Q: The starting design is a 67-residue minibinder against pteridine reductase 1 from Legionellaceae. How does it sit?

Target: MNILLTGATGRLGREIAKFLNTPNNKIALHGRNQHNLDELAKSMDKSEVITVAHDLSLPEAAESIIQEVIHHFKSLDVLINNAACFNFGNFMEMPLPIIKNILQVNLVSLVMMTRLALPYLIAGKQGMIINIGSIAAREYIPGASTYCATKHGILGFSGSLFEEVRNQGVRVCTIAPGQLTISGVNEQNTIPPREVAQLVNYILNYPGTQSFPREIIVGAI

Starting binder: GAFELENKYGFIGYLVLDTKDEELVDRVVEVLNDKGLSPEVVEEVRKEFPELSDKDLEDIVYVLGNL

Co-folded model of the target and the binder:
């Protein structure tokens, strides 16, 4: 499978990349930092890997990323929208440029990336979109109103898109984890990033022929 | 004050804290990125940087942990 993974060098992105590292995959690793992408790519010794360093806060980034991926792979089977920014604190004190940037990175870029990838995903006949959501899509977190808005938006976008494109062979799933484990900070009521990545891998290999999960909400135990 | 935080993986978070001291926040983030976010490390940071309020430290840890 030819796969584009955004936000590949984050805690969840790195774990997803490990599951993708098989001889049958060609993987485009997107992130902001070329050095961190190069380090991750070196660890992926089984698959064909390219790195695509772009800042998703820039309006042109989604088009550049898709053009680079298609130039190298000639097709695309899976888009994993994992890149995100987080914000927290008093909303009245949050600078307007930061508010705009959170909306741009988390929601606008995801929608634009998906729109630009969609013709290639349809052409493949078995295209798949996996959007990394959050429990914040169903919660109201004081101090994180803009972040919550973007995660709620992803859920609505994903559901509506799947209804629209499923008859063209494109499947859309949102994986919505709770808080991810931070090694040594709080291991109670958090989810190991590897376990969320396992669900991404399960969806990539979903055995159903007449069904597909729209959303997987993942809680800690 | 408003801050842009970067974790050790290059991921960016945005945070509003009660403090306005940029150098203090930068030093705290550097230590947390180097040593991690364990309760033991956070307590060491609390003792090393007593001028940072507990609330601001908890908010920094929360943001870094969500990147």
């Amino acid at each position: 499978m030819n796969i584009l993974l955004t936000g590949a060098t984050g805690r969840l992105g790195r774990e997803i990349a490990k599951f993708l590292n098989t001889p049958n995959n060609k993987i485009a690793l997107h992130g902001r930092n070329q050095h961190n992408l190069d380090e991750l790519a070196k660890s992926m010794d089984k698959s064909e890997v390219i790195t695509v360093a772009h800042d998703l806060s820039l309006p042109e980034a989604a088009e550049s990323i898709i053009q680079e991926v298609i130039h190298h792979f000639k097709s695309l089977d899976v888009l994993i929208n994992n890149a995100a920014c987080f914000n927290f604190g008093n909303f009245m004190e949050m600078p307007l440029p930061i508010i705009k940037n959170i909306l741009q990175v988390n929601l606008v870029s995801l929608v634009m990336m998906t729109r630009l990838a969609l013709p290639y995903l349809i052409a493949g006949k078995q295209g798949m979109i996996i959007n990394i959501g959050s429990i914040a899509a169903r919660e109201y977190i004081p101090g994180a109103s803009t972040y919550c808005a973007t995660k709620h938006g992803i859920l609505g976008f994903s559901g509506s898109l799947f209804e629209e494109v499923r008859n063209q062979g494109v499947r859309v799933c949102t994986i919505a984890p709770g808080q991810l484990t931070i090694s040594g900070v709080n291991e109670q009521n958090t989810i190991p990033p590897r376990e969320v990545a396992q669900l991404v891998n399960y969806i990539l290999n979903y055995p159903g022929t007449q069904s597909f999960p729209r959303e997987i909400i993942v809680g800690a135990i | 004050g408003a801050f842009e935080l970067e974790n050790k993986y290059g991921f960016i978070g945005y945070l509003v804290l009660d403090t306005k001291d940029e150098e203090l926040v930068d030093r705290v983030v550097e230590v947390l990125n180097d040593k991690g976010l364990s309760p033991e490390v956070v307590e060491e940071v609390r003792k090393e940087f007593p001028e940072l309020s507990d609330k601001d430290l908890e908010d920094i840890v929360y943001v870094l942990g969500n990147l």

A: It has no reliable placement on the target. Every structure and change in binding described here is computed, not measured.

Q: I'm curious whether the binder mutations p.Pro39Tyr and p.Tyr62Trp together leave the target bound more firmly.

A: No, less firmly, by prediction, so the start remains the current lead. The mutations put large rings in the second and third helices, but neither design docks convincingly, so contacts cannot explain the decline.

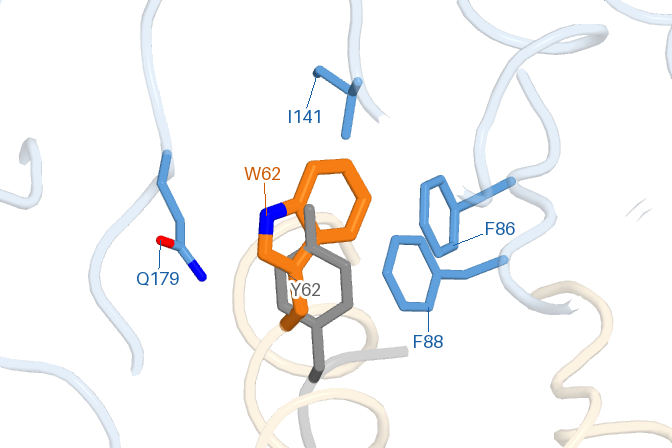
Binder mutation p.Tyr62Trp, old side chain gray and new orange, with target Phe86, Phe88, Ile141 and Gln179 in blue. The close-ups each come from a single predicted structure, whose polar contacts are dashed; the text counts only contacts that most of the models share.

Q: I'm tempted to drop p.Phe11Glu. Would I miss a better binder?

A: Yes, keep it; predicted binding is far better, making this the current lead. The binder now has a definite pose. Glu11, in its second strand, rests against target Gly10 and forms a salt bridge with target Arg11, also hydrogen-bonding to that residue's backbone. Phenylalanine's side chain can form neither bond, so the carboxylate probably anchors the binder.

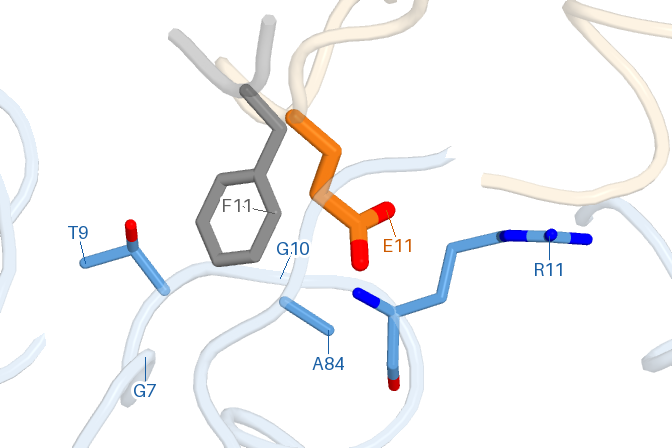
p.Phe11Glu with target Gly10 and Arg11.

Q: Judge the mutant combining p.Ile12Trp and p.Gly65Ser: does binding drop?

A: No, it is predicted to climb, and both carry forward. In the second strand, Trp12 keeps isoleucine's contact with target Arg32 and backbone bond to target Phe86, while its larger ring also reaches target Cys85 and Val105. In the third helix, Ser65 only grazes target Arg11 and Gln179, to which glycine's backbone hydrogen-bonds. Binder Glu4 gains a salt bridge to target Arg32. Neither mutation can be credited separately.

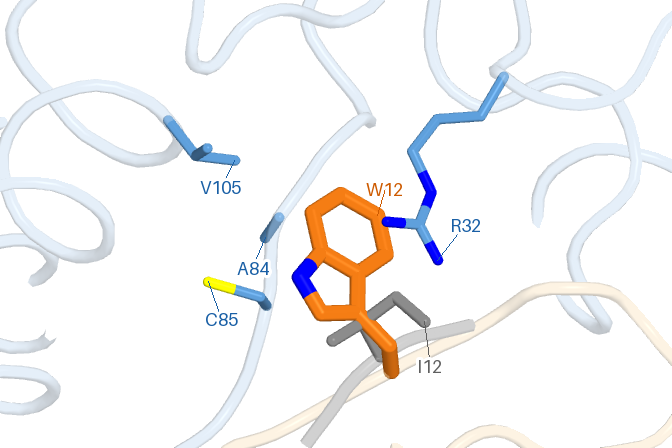
p.Ile12Trp with target Arg32, Cys85 and Val105.

Q: Does p.Tyr14Leu hold the target more firmly than the current lead does?

A: No, far less firmly in the model. This second-strand position keeps its backbone bonds to target Phe86 and Phe88 and still touches target Ile98 and Ile102, but trades target Cys85 for Asn101. Binder Asp18 also ends up near target Glu93, where like charges may repel.

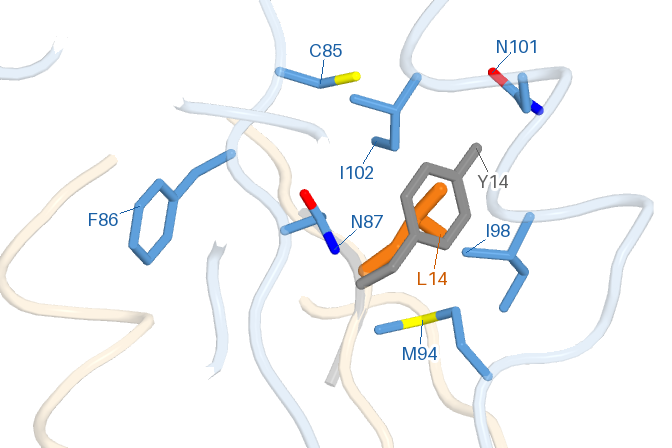
p.Tyr14Leu with target Cys85, Ile98, Asn101 and Ile102.

Q: Would skipping p.Tyr62Ile mean missing a better binder?

A: No, skip it; predicted binding declines. From the third helix, Tyr62 lies against both target Phe86 and Phe88, whereas isoleucine reaches only Phe88. A ring seems better shaped to span that aromatic pair.

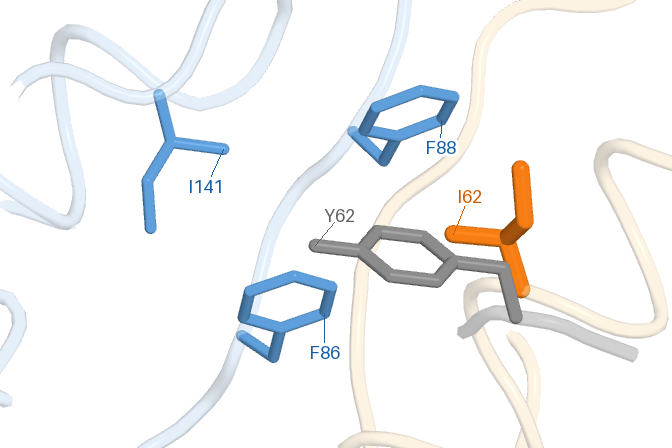
p.Tyr62Ile with target Phe86 and Phe88.

Q: Judge p.Val63Glu: does binding fall?

A: Yes, modelled binding falls. Val63 touches the same two target phenylalanines, while glutamate keeps only Phe86. A charge is probably unwelcome on this greasy patch.

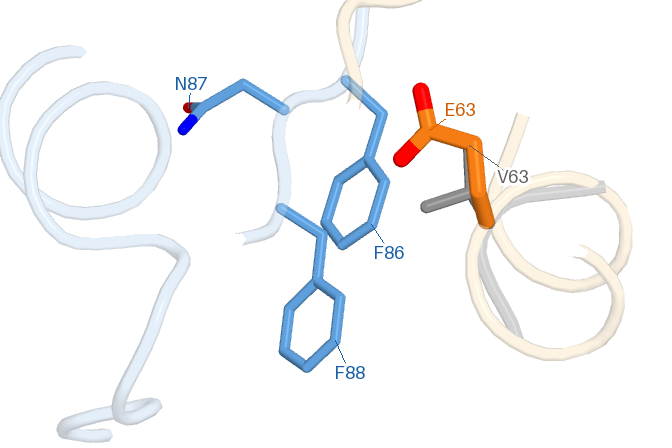
p.Val63Glu with target Phe86 and Phe88.

Q: I wonder whether p.Trp12Val with p.Tyr62Ile gives a firmer hold.

A: No, a far weaker one is predicted. Val12 loses target Cys85 and Val105, and Ile62 loses target Phe86. Binder Leu15 and Val63 also come away from target Phe88. The decline exceeds that of p.Tyr62Ile alone, suggesting that trimming both rings compounds the damage.

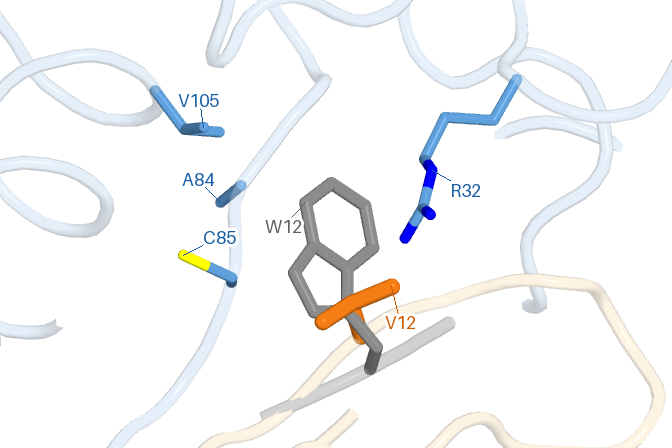
p.Trp12Val with target Arg32, Cys85 and Val105.

Q: If I drop p.Leu15Val from the panel, do I miss a better binder?

A: Yes, keep it; it is expected to bind better and becomes the current lead. Leu15, in the second strand, presses against target Phe88, which the shorter valine merely brushes, and binder Val63 loses that contact too. The contacts don't explain the gain, though valine's preference for strands may help.

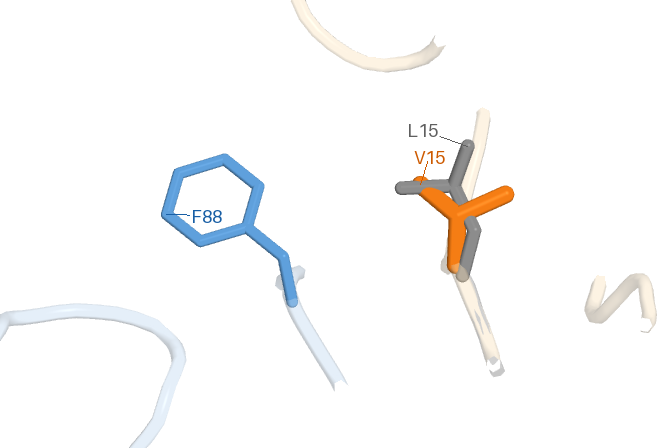
p.Leu15Val with target Phe88.

Q: Judge p.Trp12Ile plus p.Phe49Tyr: does binding drop?

A: No, predicted binding holds about steady, and the current lead stays. Ile12 gives up target Cys85 and Val105 but retains target Arg32 and the backbone bond to Phe86. Binder position 49, in a loop, makes no lasting target contact with either ring.

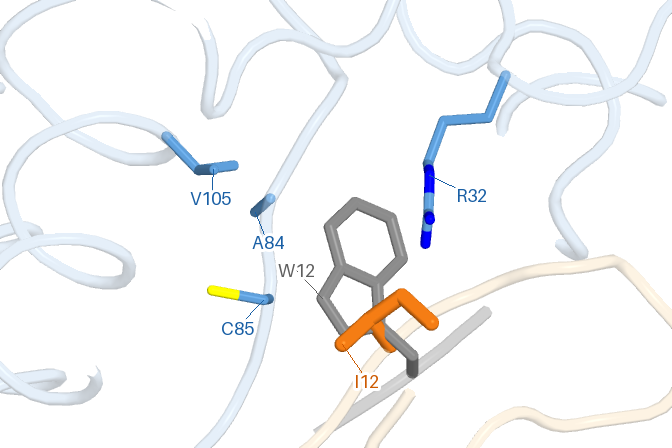
p.Trp12Ile with target Arg32, Cys85 and Val105.

Q: Is the target bound more firmly with p.Tyr14Ile?

A: No, far less firmly, as computed. The backbone bonds survive, but the side chain exchanges target Cys85 for Asn87. Like leucine, isoleucine apparently cannot fill the space as tyrosine's long, flat side chain does.

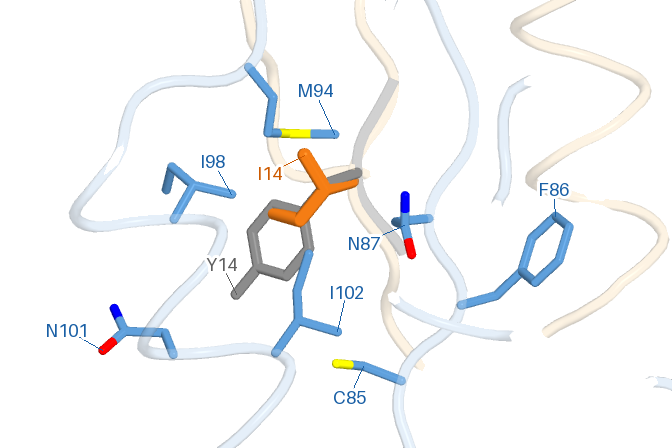
p.Tyr14Ile with target Cys85, Asn87, Ile98 and Ile102.

Q: I'm inclined to leave out p.Trp12Glu. Would that cost me a better binder?

A: No, leave it out; predicted binding declines sharply. Glu12 gains a salt bridge to target Arg32 but loses target Cys85, Val105 and the backbone bond to Phe86. Binder Glu4 and Glu6 lose their own bridges to that arginine, so another acid may simply compete with them while disturbing the strand pairing.

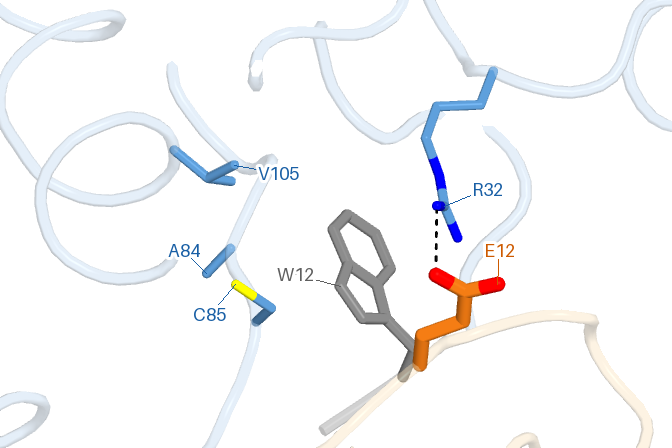
p.Trp12Glu with target Arg32, Cys85 and Val105.

Q: Assess p.Trp12Val with p.Tyr62Lys: does binding drop?

A: Yes, it is expected to drop. Val12 only skims the target, without tryptophan's backbone bond, and Lys62 keeps target Phe88 but not Phe86. New contacts, from binder Leu37 to target Ile182 and binder Leu67 to target Phe86, apparently don't compensate.

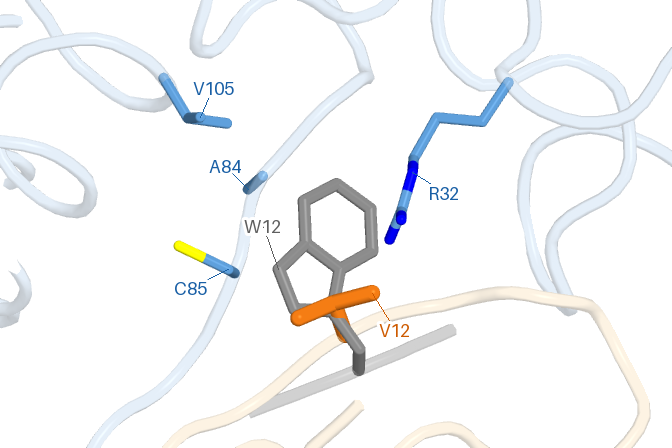
p.Trp12Val with target Arg32, Ala84 and Cys85.

Q: I'm curious whether p.Tyr14Val tightens the grip.

A: No, the predicted grip loosens. Valine keeps the backbone bonds and target Ile98, and picks up target Met94 while losing Cys85 and Ile102. The missing ring again seems costly, though the contacts don't show why the penalty is smaller than with leucine or isoleucine.

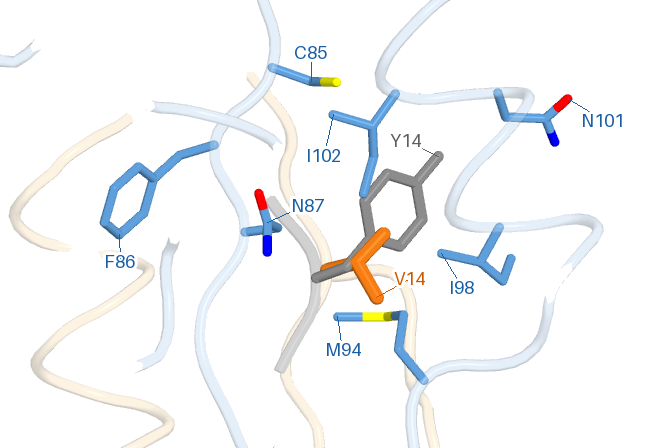
p.Tyr14Val with target Cys85, Met94, Ile98 and Ile102.

Q: Would I miss a better binder by passing over p.Trp12Val on its own?

A: No, it is predicted to bind about the same, so Trp12 stays. Valine sheds the packing against target Arg32, Cys85 and Val105 but preserves the backbone bond to target Phe86. With binder Tyr62 in place, that bond may matter more than side-chain bulk.

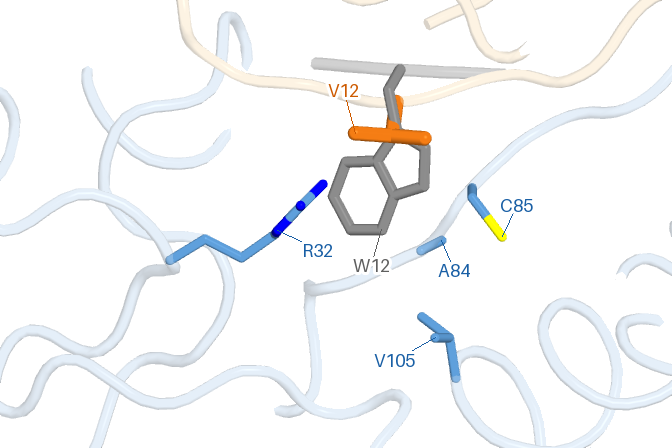
p.Trp12Val with target Arg32, Cys85 and Val105.

Q: Judge p.Glu11Tyr with p.Leu37Tyr: does binding fall?

A: Yes, steeply, by prediction. Tyr11 hydrogen-bonds to target Asn82 but forfeits glutamate's bonds to target Arg11. Binder loop residue 37 shifts from target Val185 to Ile182, and binder Trp12 loses its backbone bond. Losing the charged anchor is a likely cause, though this mutant doesn't isolate it.

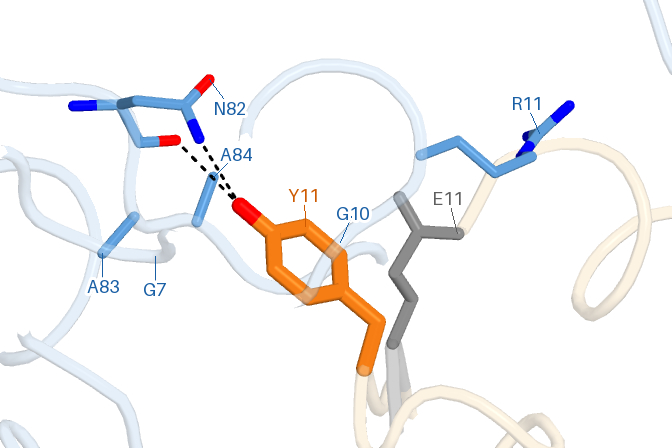
p.Glu11Tyr with target Gly7, Gly10, Arg11 and Asn82.

Q: Does p.Gly10Tyr leave the target more firmly bound?

A: No, less firmly in the model. This second-strand glycine hardly meets target Arg32 and Asn36. Tyrosine settles against that asparagine, but binder Tyr14 loses target Cys85, perhaps because the added bulk shifts the strand.

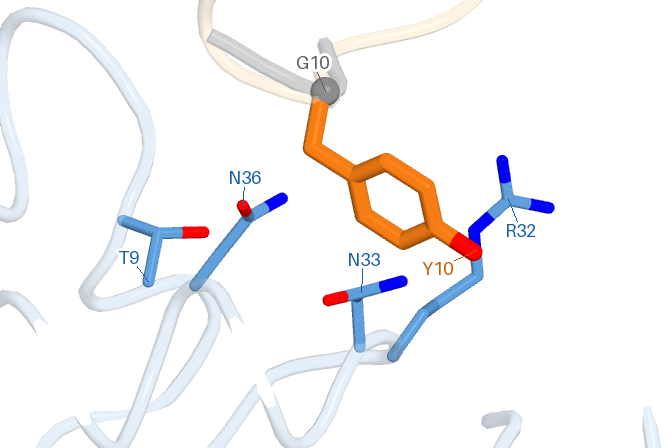
p.Gly10Tyr with target Arg32 and Asn36.

Q: Which design comes out best overall?

A: The one carrying p.Phe11Glu, p.Ile12Trp, p.Leu15Val and p.Gly65Ser. It has a confidently modelled interface and is predicted to bind far better than the start.

Its sequence: GAFELENKYGEWGYVVLDTKDEELVDRVVEVLNDKGLSPEVVEEVRKEFPELSDKDLEDIVYVLSNL

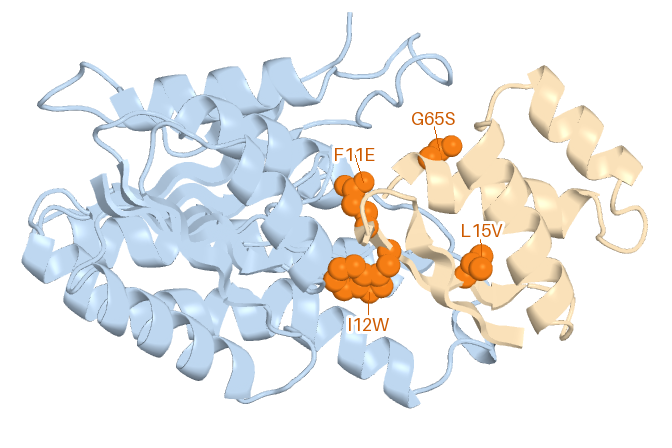
The final complex, target pale blue and binder pale orange, with side chains that differ from the start as orange spheres.

Q: What does this target want from a binder?

A: The predictions favor a binder strand whose backbone, at positions 12, 14 and 16, pairs with target Phe86 and Phe88. Along it, they favor glutamate at 11 for target Arg11, tyrosine at 14 for target Cys85, Ile98 and Ile102, and valine over leucine at 15. Position 12 accepts tryptophan, isoleucine or valine while binder Tyr62 is present. On the binder's third helix, aromatic Tyr62 and nonpolar Val63 suit the target's phenylalanine patch.

In the binder, the predictions argue against glutamate at 12 or 63, tyrosine in place of glycine at 10, and aliphatic replacements for the rings at 14 and 62.